# Side-chain changes in a minibinder against a Streptomyces maltosyltransferase domain

The target is the alpha-1,4-glucan:maltose-1-phosphate maltosyltransferase C-terminal domain-containing protein from Streptomyces.

Target sequence: MRDLHFHHADKDEVIVYSKRSGSNTVLVVANLDPHHTQEATVSLDMPQLGLDWHESVPVCDLLTGETYHWGRANYVRLEPGRRPAHVFSVLRPSTPQIGGSPTT

Starting binder: DNLSLEEQQIELASQIPRIAKAGPKFKKVFSKLINKFIKDKKIRKELLTKLKKVKSIKELKSLIKEFIVVMVEIWDEEAQQ

Folding the sequences together gives this model.
Amino acid sequence: MRDLHFHHADKDEVIVYSKRSGSNTVLVVANLDPHHTQEATVSLDMPQLGLDWHESVPVCDLLTGETYHWGRANYVRLEPGRRPAHVFSVLRPSTPQIGGSPTT
Amino acid sequence: DNLSLEEQQIELASQIPRIAKAGPKFKKVFSKLINKFIKDKKIRKELLTKLKKVKSIKELKSLIKEFIVVMVEIWDEEAQQ
């Protein structure tokens, strides 16, 4: 089980987890209630993401392309039938790696 | 065809709400997913047995977490081949 971690949400109906592979980190937030919108605070175990407790980093929702800034505690609103989940790519700007997949 | 990390997690994230949305048929929907993705007969039987006993949202959440763990292990093993 490499780099799979479950994080806290203050609603029983919300699952939060992250998976890391190399420099790539994906963070998933999902609502298990088919009938009710869940508004929750997601509390991330920041060291498990390779981040300081005081950091805030951009996350990109891979389903919508929208970007948010997430840190230790974050608000989510998960509407059944419309947006029951987020799949975030975590963008870590503290790595000075320019030569990844450059534009051509 | 190996999925990227992002594609894997998009797939999982799409399935989790579908299980919940099935309402009283959530066991049928979840059992189909277990049978589709988990080829190891011992692991598959263990998950299906636990699924039959689920009676609460907390138990469902716990089993979904187990399913996520198994799927990540499968995909991690495939990526190493």
């Amino acid at each position: 089980m490499r780099d799979l971690h479950f994080h806290h949400a203050d609603k029983d109906e919300v699952i939060v987890y992250s998976k890391r592979s190399g420099s790539n980190t994906v963070l998933v937030v999902a609502n298990l209630d088919p009938h009710h919108t869940q508004e929750a605070t997601v509390s991330l175990d920041m060291p498990q993401l390779g981040l300081d407790w005081h950091e805030s980093v951009p996350v990109c929702d891979l389903l919508t392309g929208e970007t948010y800034h997430w840190g230790r505690a974050n608000y989510v609103r998960l509407e059944p039938g419309r947006r029951p989940a987020h799949v975030f790519s975590v963008l870590r700007p503290s790595t000075p790696q320019i030569g990844g997949s450059p534009t051509t | 065809d190996n999925l990227s990390l992002e594609e894997q997690q998009i797939e999982l994230a799409s399935q989790i709400p579908r299980i919940a949305k099935a309402g009283p048929k959530f066991k049928k929907v979840f059992s189909k997913l277990i049978n589709k993705f988990i080829k190891d007969k011992k692991i598959r039987k263990e998950l299906l047995t636990k699924l039959k006993k689920v009676k609460s949202i907390k138990e469902l959440k716990s089993l979904i977490k187990e399913f996520i763990v198994v799927m990540v292990e499968i995909w991690d093993e495939e990526a190493q081949q």

All structures and outcomes here are computed predictions, and none has been confirmed by experiment.

## 1. Glu11 to Ile

The binder is changed from Glu11 to Ile, and predicted binding improves. Neither side chain at this helix 1 position makes steady contact with the target, so the interface doesn't explain the gain. This variant becomes the current lead.

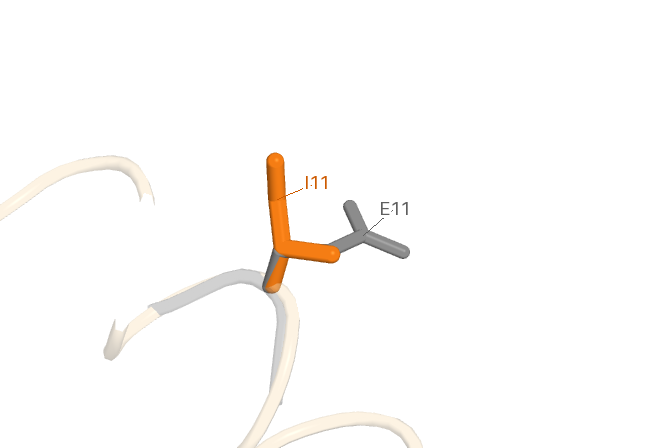
Glu11 to Ile, with the old side chain in gray and the new in orange; target residues, blue in these close-ups, are too distant to appear here. In every panel, a dashed line is a polar contact in that particular model; only those that persist from model to model count as bonds in the text.

## 2. Lys58 to Arg, Val69 to Thr

Predicted binding after Lys58 to Arg and Val69 to Thr is about the same. Both sit in helix 4. Arg58 only grazes the target's Asp12, which Lys58 rested against, and the more polar Thr69 keeps target Leu4 but loses Phe6. Together these losses seem tolerable, but neither change is kept.

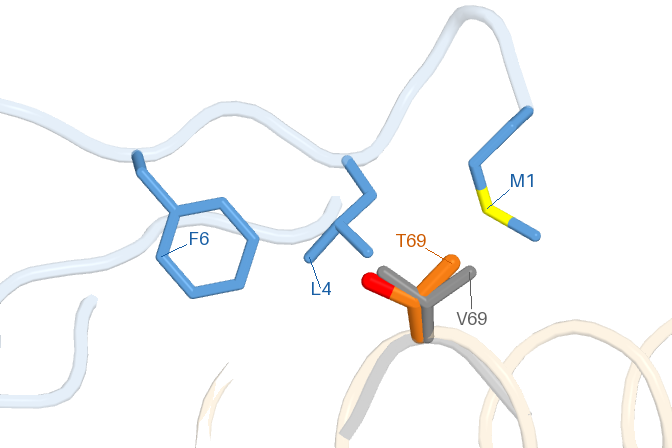
Val69 to Thr, with target Met1, Leu4 and Phe6.

## 3. Ala13 to Thr

Compared with the current lead, Ala13 to Thr comes out negative for predicted binding. In helix 1, Ala13 lightly brushes the target's Tyr17, Val28, Ala85 and Val87. Threonine presses against both valines, while binder Ile10 loses Val87 and binder Ile16 loses target Ala30. A larger side chain may be crowding its neighbors off the surface, so alanine stays.

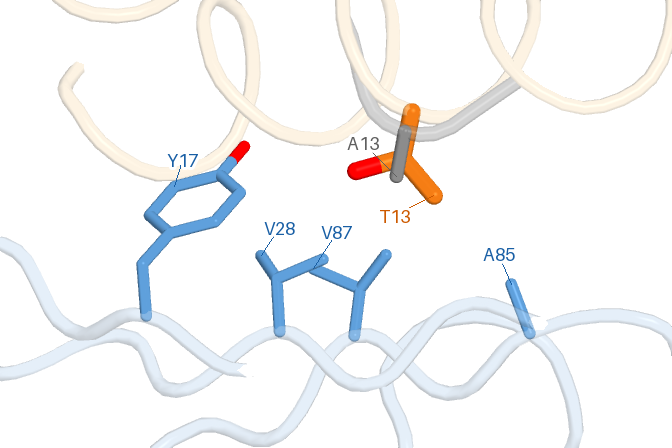
Ala13 to Thr, with target Tyr17, Val28, Ala85 and Val87.

## 4. Glu46 to Arg, Glu73 to Asp

With Glu46 to Arg and Glu73 to Asp, the binder's predicted hold tightens. Position 46, in helix 3, has no steady target contact either way. In helix 4, Glu73 lay against the target's Met1, whereas the shorter Asp73 forms a salt bridge with target Arg2. That charge pair is a plausible contributor, though the changes aren't tested separately. Both go into the current lead.

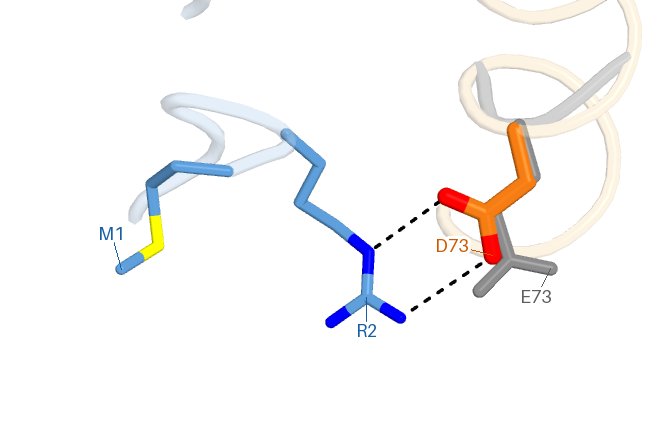
Glu73 to Asp, with target Met1 and Arg2.

## 5. Gln9 to Phe, Ile10 to Phe

Changing Gln9 and Ile10 to Phe produces looser predicted binding than the current lead. Gln9, in helix 1, hydrogen-bonds to the target's Tyr17. Phe9 spreads over target Tyr17, Ser18, Lys19, Val26 and Val28 but cannot make that bond. Phe10 keeps target Leu62 and Leu63 and loses Val87. The broader contact apparently fails to make up for these losses, and the pair is dropped.

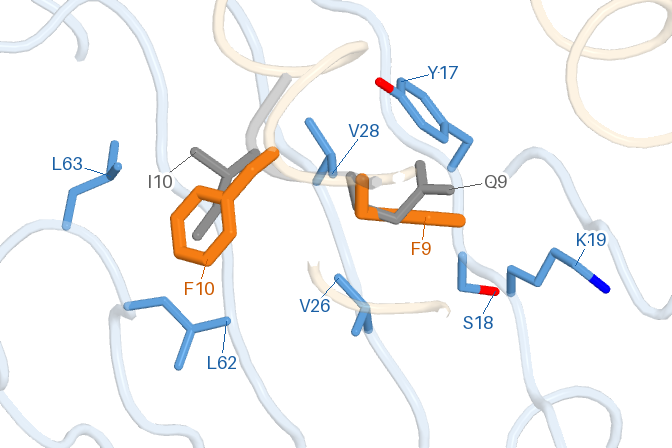
Gln9 to Phe and Ile10 to Phe, with target residues including Tyr17, Val26, Leu62 and Leu63.

## 6. Lys58 to Arg

The binder takes Lys58 to Arg alone, with no net effect on predicted binding. In the current lead, Lys58 lies against the target's Asp12 and forms a salt bridge with it, and arginine does the same. Either positive side chain seems to serve, and lysine stays.

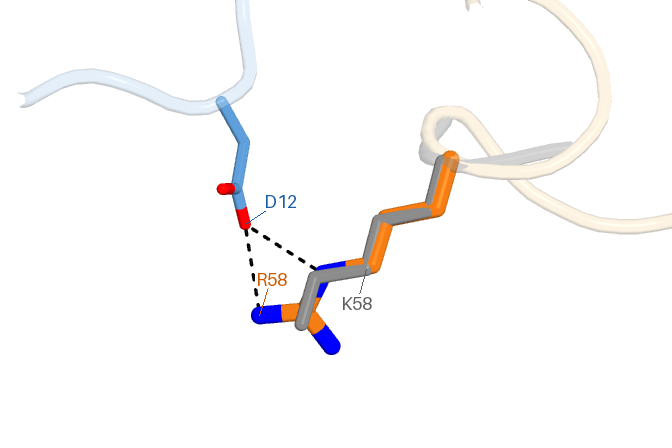
Lys58 to Arg, with target Asp12.

## 7. Leu12 to Val, Ile57 to Ala, Val69 to Met

Predicted binding after Leu12 to Val, Ile57 to Ala and Val69 to Met is much weaker. Binder position 12 only skims the target's Tyr17 before and after. Shortening Ile57, in helix 4, removes its contact with target Leu32, while Met69 keeps target Leu4 and Phe6 but loses Arg2. Binder Ile64 also leaves target Ile15. Lost hydrophobic contact is a likely cost, but no single change can be blamed. None is kept.

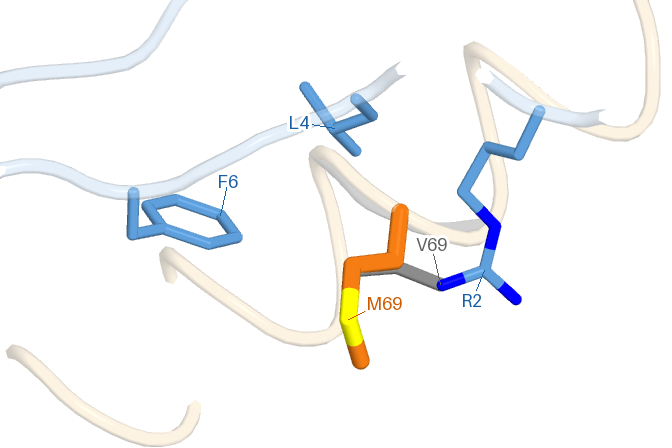
Val69 to Met, with target Arg2, Leu4 and Phe6.

## 8. Leu5 to Tyr, Gln9 to Tyr

Against the current lead, changing Leu5 and Gln9 to Tyr is strongly negative for predicted binding. Leu5, early in helix 1, nestles among the target's Lys19, Ser21, Asn24 and Val26. Tyr5 hydrogen-bonds to Lys19 and touches Ser21 but gives up the rest, and Tyr9 loses the hydrogen bond to target Tyr17. Binder Glu6 and Ile10 also lose contacts around target Leu62 and Leu63, suggesting that the rings unseat this end of the helix. The variant is dropped.

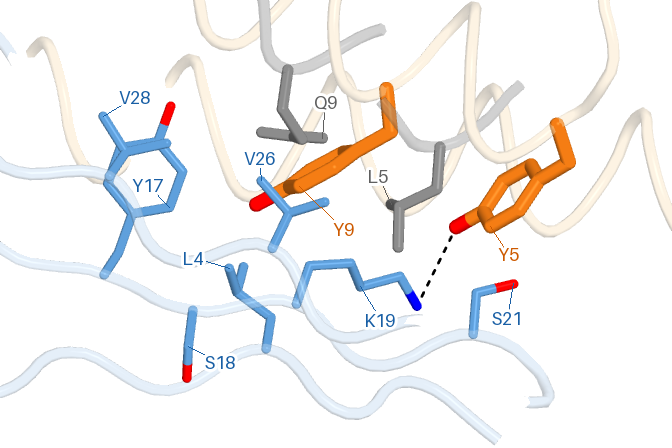
Leu5 to Tyr and Gln9 to Tyr, with target residues including Tyr17, Lys19, Ser21 and Val26.

## 9. Ala13 to Leu, Lys61 to Arg, Ile68 to Met

With Ala13 to Leu, Lys61 to Arg and Ile68 to Met, the predicted hold loosens sharply. Lys61, in helix 4, hydrogen-bonds to the backbone of the target's Asp12 and Val14. Arg61 loses the Val14 bond but adds a salt bridge to Asp12. Met68 keeps isoleucine's partners, target Leu4, Phe6 and Tyr17.

Leu13 meets target Tyr17 and bonds to it through the backbone, while binder Leu5 loses target Lys19, Asn24 and Val26. Bulk at position 13 may be displacing helix 1, though this variant cannot isolate that. The current lead stands.

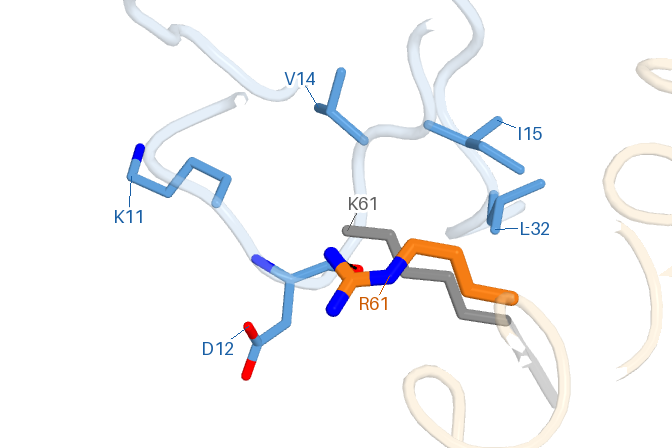
Lys61 to Arg, with target Lys11, Asp12, Val14, Ile15 and Leu32.

## 10. Ile68 to Val

Ile68 to Val produces predicted binding equivalent to the current lead's. Valine is one carbon smaller yet still reaches the target's Leu4, Phe6 and Tyr17. This hydrophobic patch appears to accept either branched side chain, and isoleucine stays.

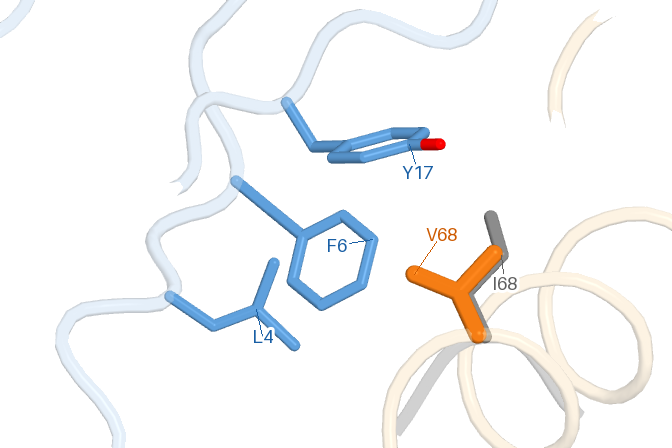
Ile68 to Val, with target Leu4, Phe6 and Tyr17.

## 11. Leu5 to Ala, Lys61 to Arg, Lys65 to Met

The binder is changed by Leu5 to Ala, Lys61 to Arg and Lys65 to Met, and predicted binding suffers. Ala5 is too short to do more than brush the target's Ser21 and Asn24. Arg61 again lacks the backbone bond to target Val14, while Met65, in helix 4, lies against target Phe6 as lysine did. The losses at positions 5 and 61 are the likelier causes. Nothing carries forward.

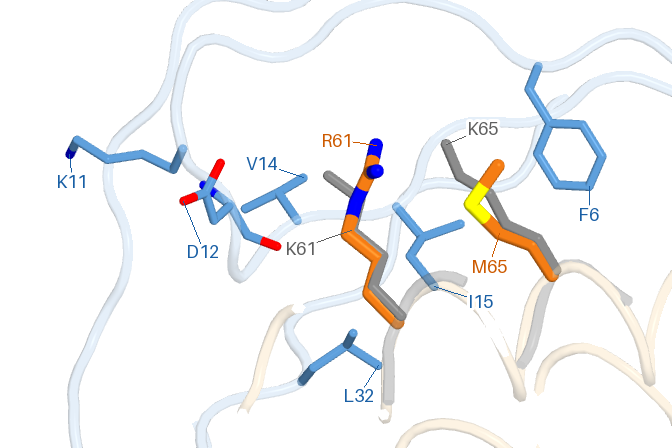
Lys61 to Arg and Lys65 to Met, with target residues including Phe6, Asp12, Val14 and Ile15.

## 12. Leu5 to Phe, Ala13 to Leu, Ile68 to Arg

Predicted binding after Leu5 to Phe, Ala13 to Leu and Ile68 to Arg is far weaker. The binder cannot be placed reliably, so there are no new contacts to read. Chemically, arginine is a poor match for the patch formed by target Leu4, Phe6 and Tyr17, and the other two changes add bulk to helix 1. Any of them could contribute, and all are dropped.

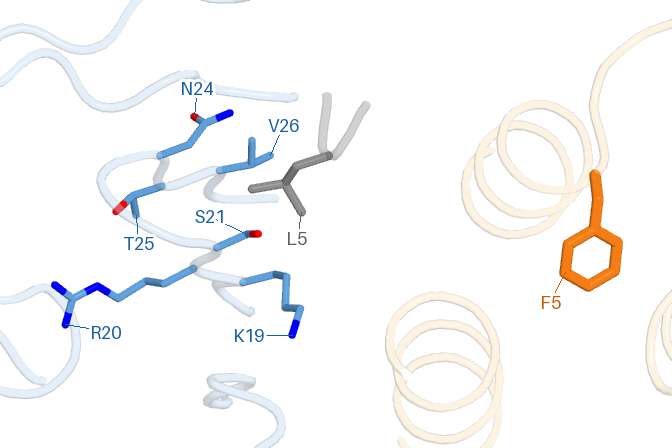
Leu5 to Phe, laid onto the earlier design's pose, with target residues including Lys19, Ser21, Asn24 and Val26.

## 13. Leu5 to Tyr, Ile10 to Trp, Val69 to Tyr

Relative to the current lead, Leu5 to Tyr, Ile10 to Trp and Val69 to Tyr are negative for predicted binding. The binder shifts on the target. Tyr5 retains only target Ser21, Trp10 has no steady partner, and Tyr69 keeps target Leu4 and Phe6 but loses Arg2. Binder Gln9 trades its bond to target Tyr17 for bonds to Asn24 and the Lys19 backbone. The original pose seems unable to house all these rings, and the variant is set aside.

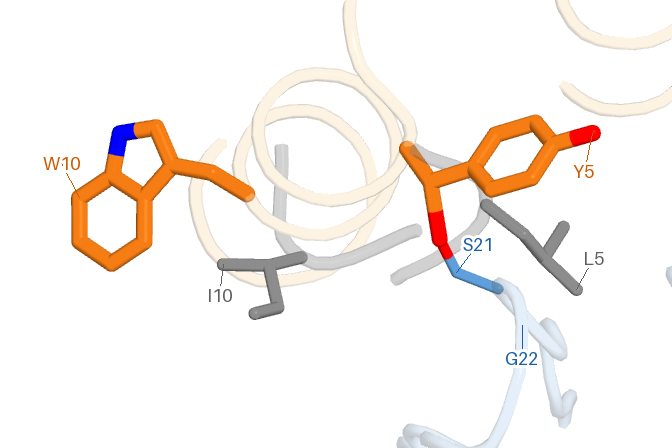
Leu5 to Tyr and Ile10 to Trp, with the old binder laid onto the new pose beside target Ser21 and Gly22.

## 14. Ala20 to Lys, Val69 to Asp

With Ala20 to Lys and Val69 to Asp, the predicted hold loosens greatly. Lys20, in helix 1, still meets the target's Leu32 and Pro34, but binder Ile57 loses Leu32. Asp69 keeps only target Leu4. Threonine here lost Phe6 too without a net penalty, so the trouble may be the charge that both changes bring to hydrophobic surfaces. Neither is kept.

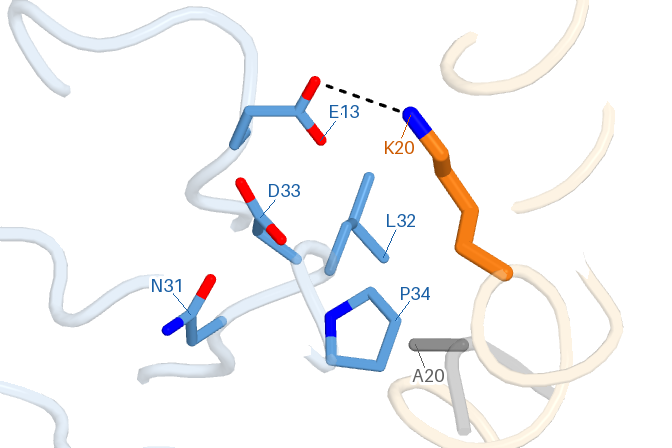
Ala20 to Lys, with target residues including Leu32, Asp33 and Pro34.

## 15. Leu33 to Ile, Ile38 to Val, Lys58 to Arg

Leu33 to Ile, Ile38 to Val and Lys58 to Arg together produce tighter predicted binding. Binder positions 33, in helix 2, and 38, in a loop, have no steady target contact before or after. Arg58 preserves the salt bridge to target Asp12, and that change was neutral alone. The contacts don't explain the gain, which might come from packing within the binder. All three enter the current lead.

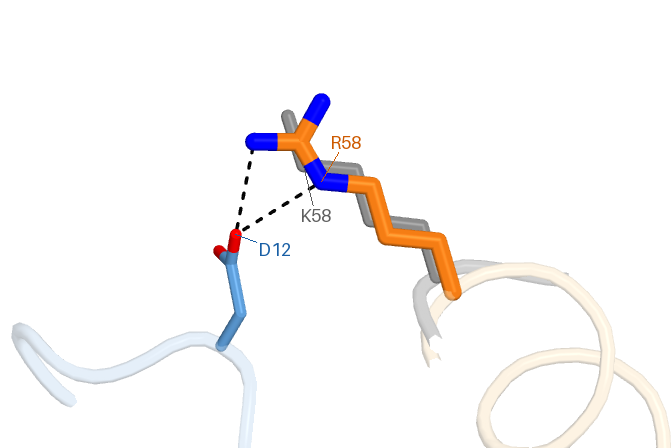
Lys58 to Arg, with target Asp12.

## 16. Ala13 to Gln, Lys21 to Arg

The binder takes Ala13 to Gln and Lys21 to Arg, and predicted binding is impaired. Ala13 rested on the target's Val28, whereas Gln13 brings a polar amide to target Ala85 and Val87. Arg21, in helix 1, only skims target Pro34 and Pro84. Binder Ile64 also loses target Ile15. The result fits a preference for a small residue at position 13, though Arg21 may share the blame. Both are dropped.

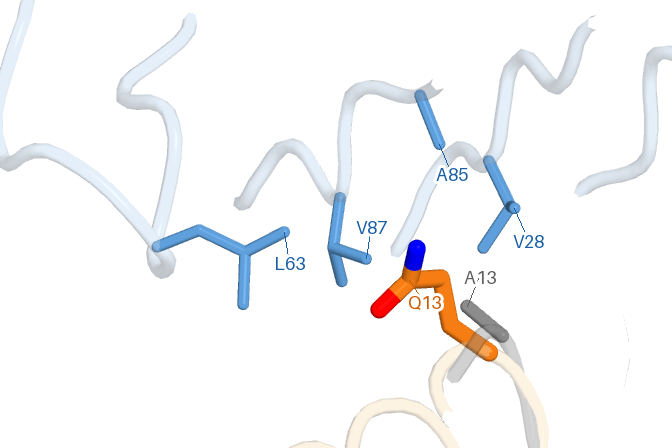
Ala13 to Gln, with target Val28, Leu63, Ala85 and Val87.

## 17. Pro17 to Val, Lys21 to Ala, Ile68 to Val

Predicted binding after Pro17 to Val, Lys21 to Ala and Ile68 to Val is stronger. Each new residue keeps its predecessor's target partners: Val17 meets Pro84, Ala21 grazes Pro34, and Val68 covers Leu4, Phe6 and Tyr17. Binder Ile57 gains target Glu13, while Ala13 loses Val28 and Ile16 loses Ala30. These contacts offer no clear explanation. Replacing proline could make helix 1 more regular, but that change isn't isolated. All three are kept.

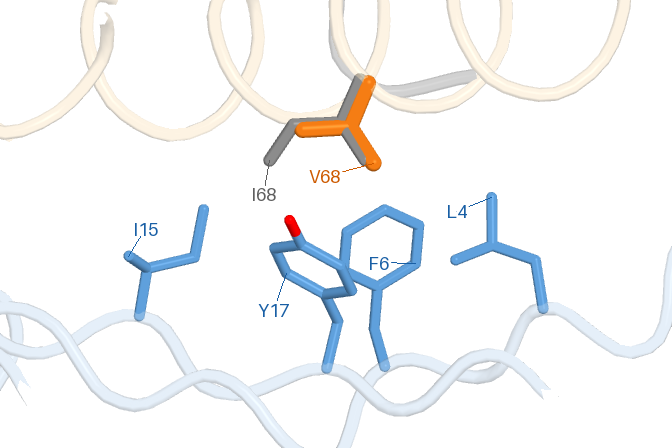
Ile68 to Val, with target Leu4, Phe6, Ile15 and Tyr17.

## What the predictions favor

Variant 17 is the best design overall, with a confidently modelled interface and far better predicted binding than the start.

Final binder: DNLSLEEQQIILASQIVRIAAAGPKFKKVFSKIINKFVKDKKIRKRLLTKLKKVKSIRELKSLIKEFVVVMVDIWDEEAQQ

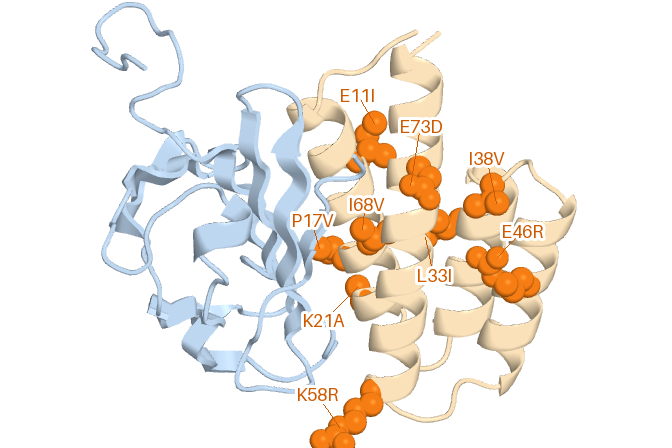
The final complex, with the target in pale blue, the binder in pale orange and side chains that differ from the start as orange spheres.

Helices 1 and 4 carry the interface. In helix 1, the predictions favor Leu5 against the target strand around Lys19 and Val26, Gln9 bonded to target Tyr17, Ile10 against target Leu62 and Leu63, and small residues at binder positions 13 and 20.

In helix 4, they favor modest hydrophobic side chains: Ile57 and Ile64 around target Leu32 and Ile15, then Ile or Val at position 68, Val69 and Val72 around target Leu4 and Phe6. Polar contacts complete the fit. Binder Lys61 bonds to the backbone of target Asp12 and Val14, Lys or Arg at position 58 pairs with Asp12, and binder Asp73 and Asp76 pair with target Arg2 and Lys19.

The predictions disfavor anything larger than alanine at binder position 13. On evidence from combined changes, they also argue against aromatic rings at 5, 9 and 10, trimming Leu5 or Ile57 to alanine, arginine at 61, and charges facing the hydrophobic patches at 20, 68 and 69.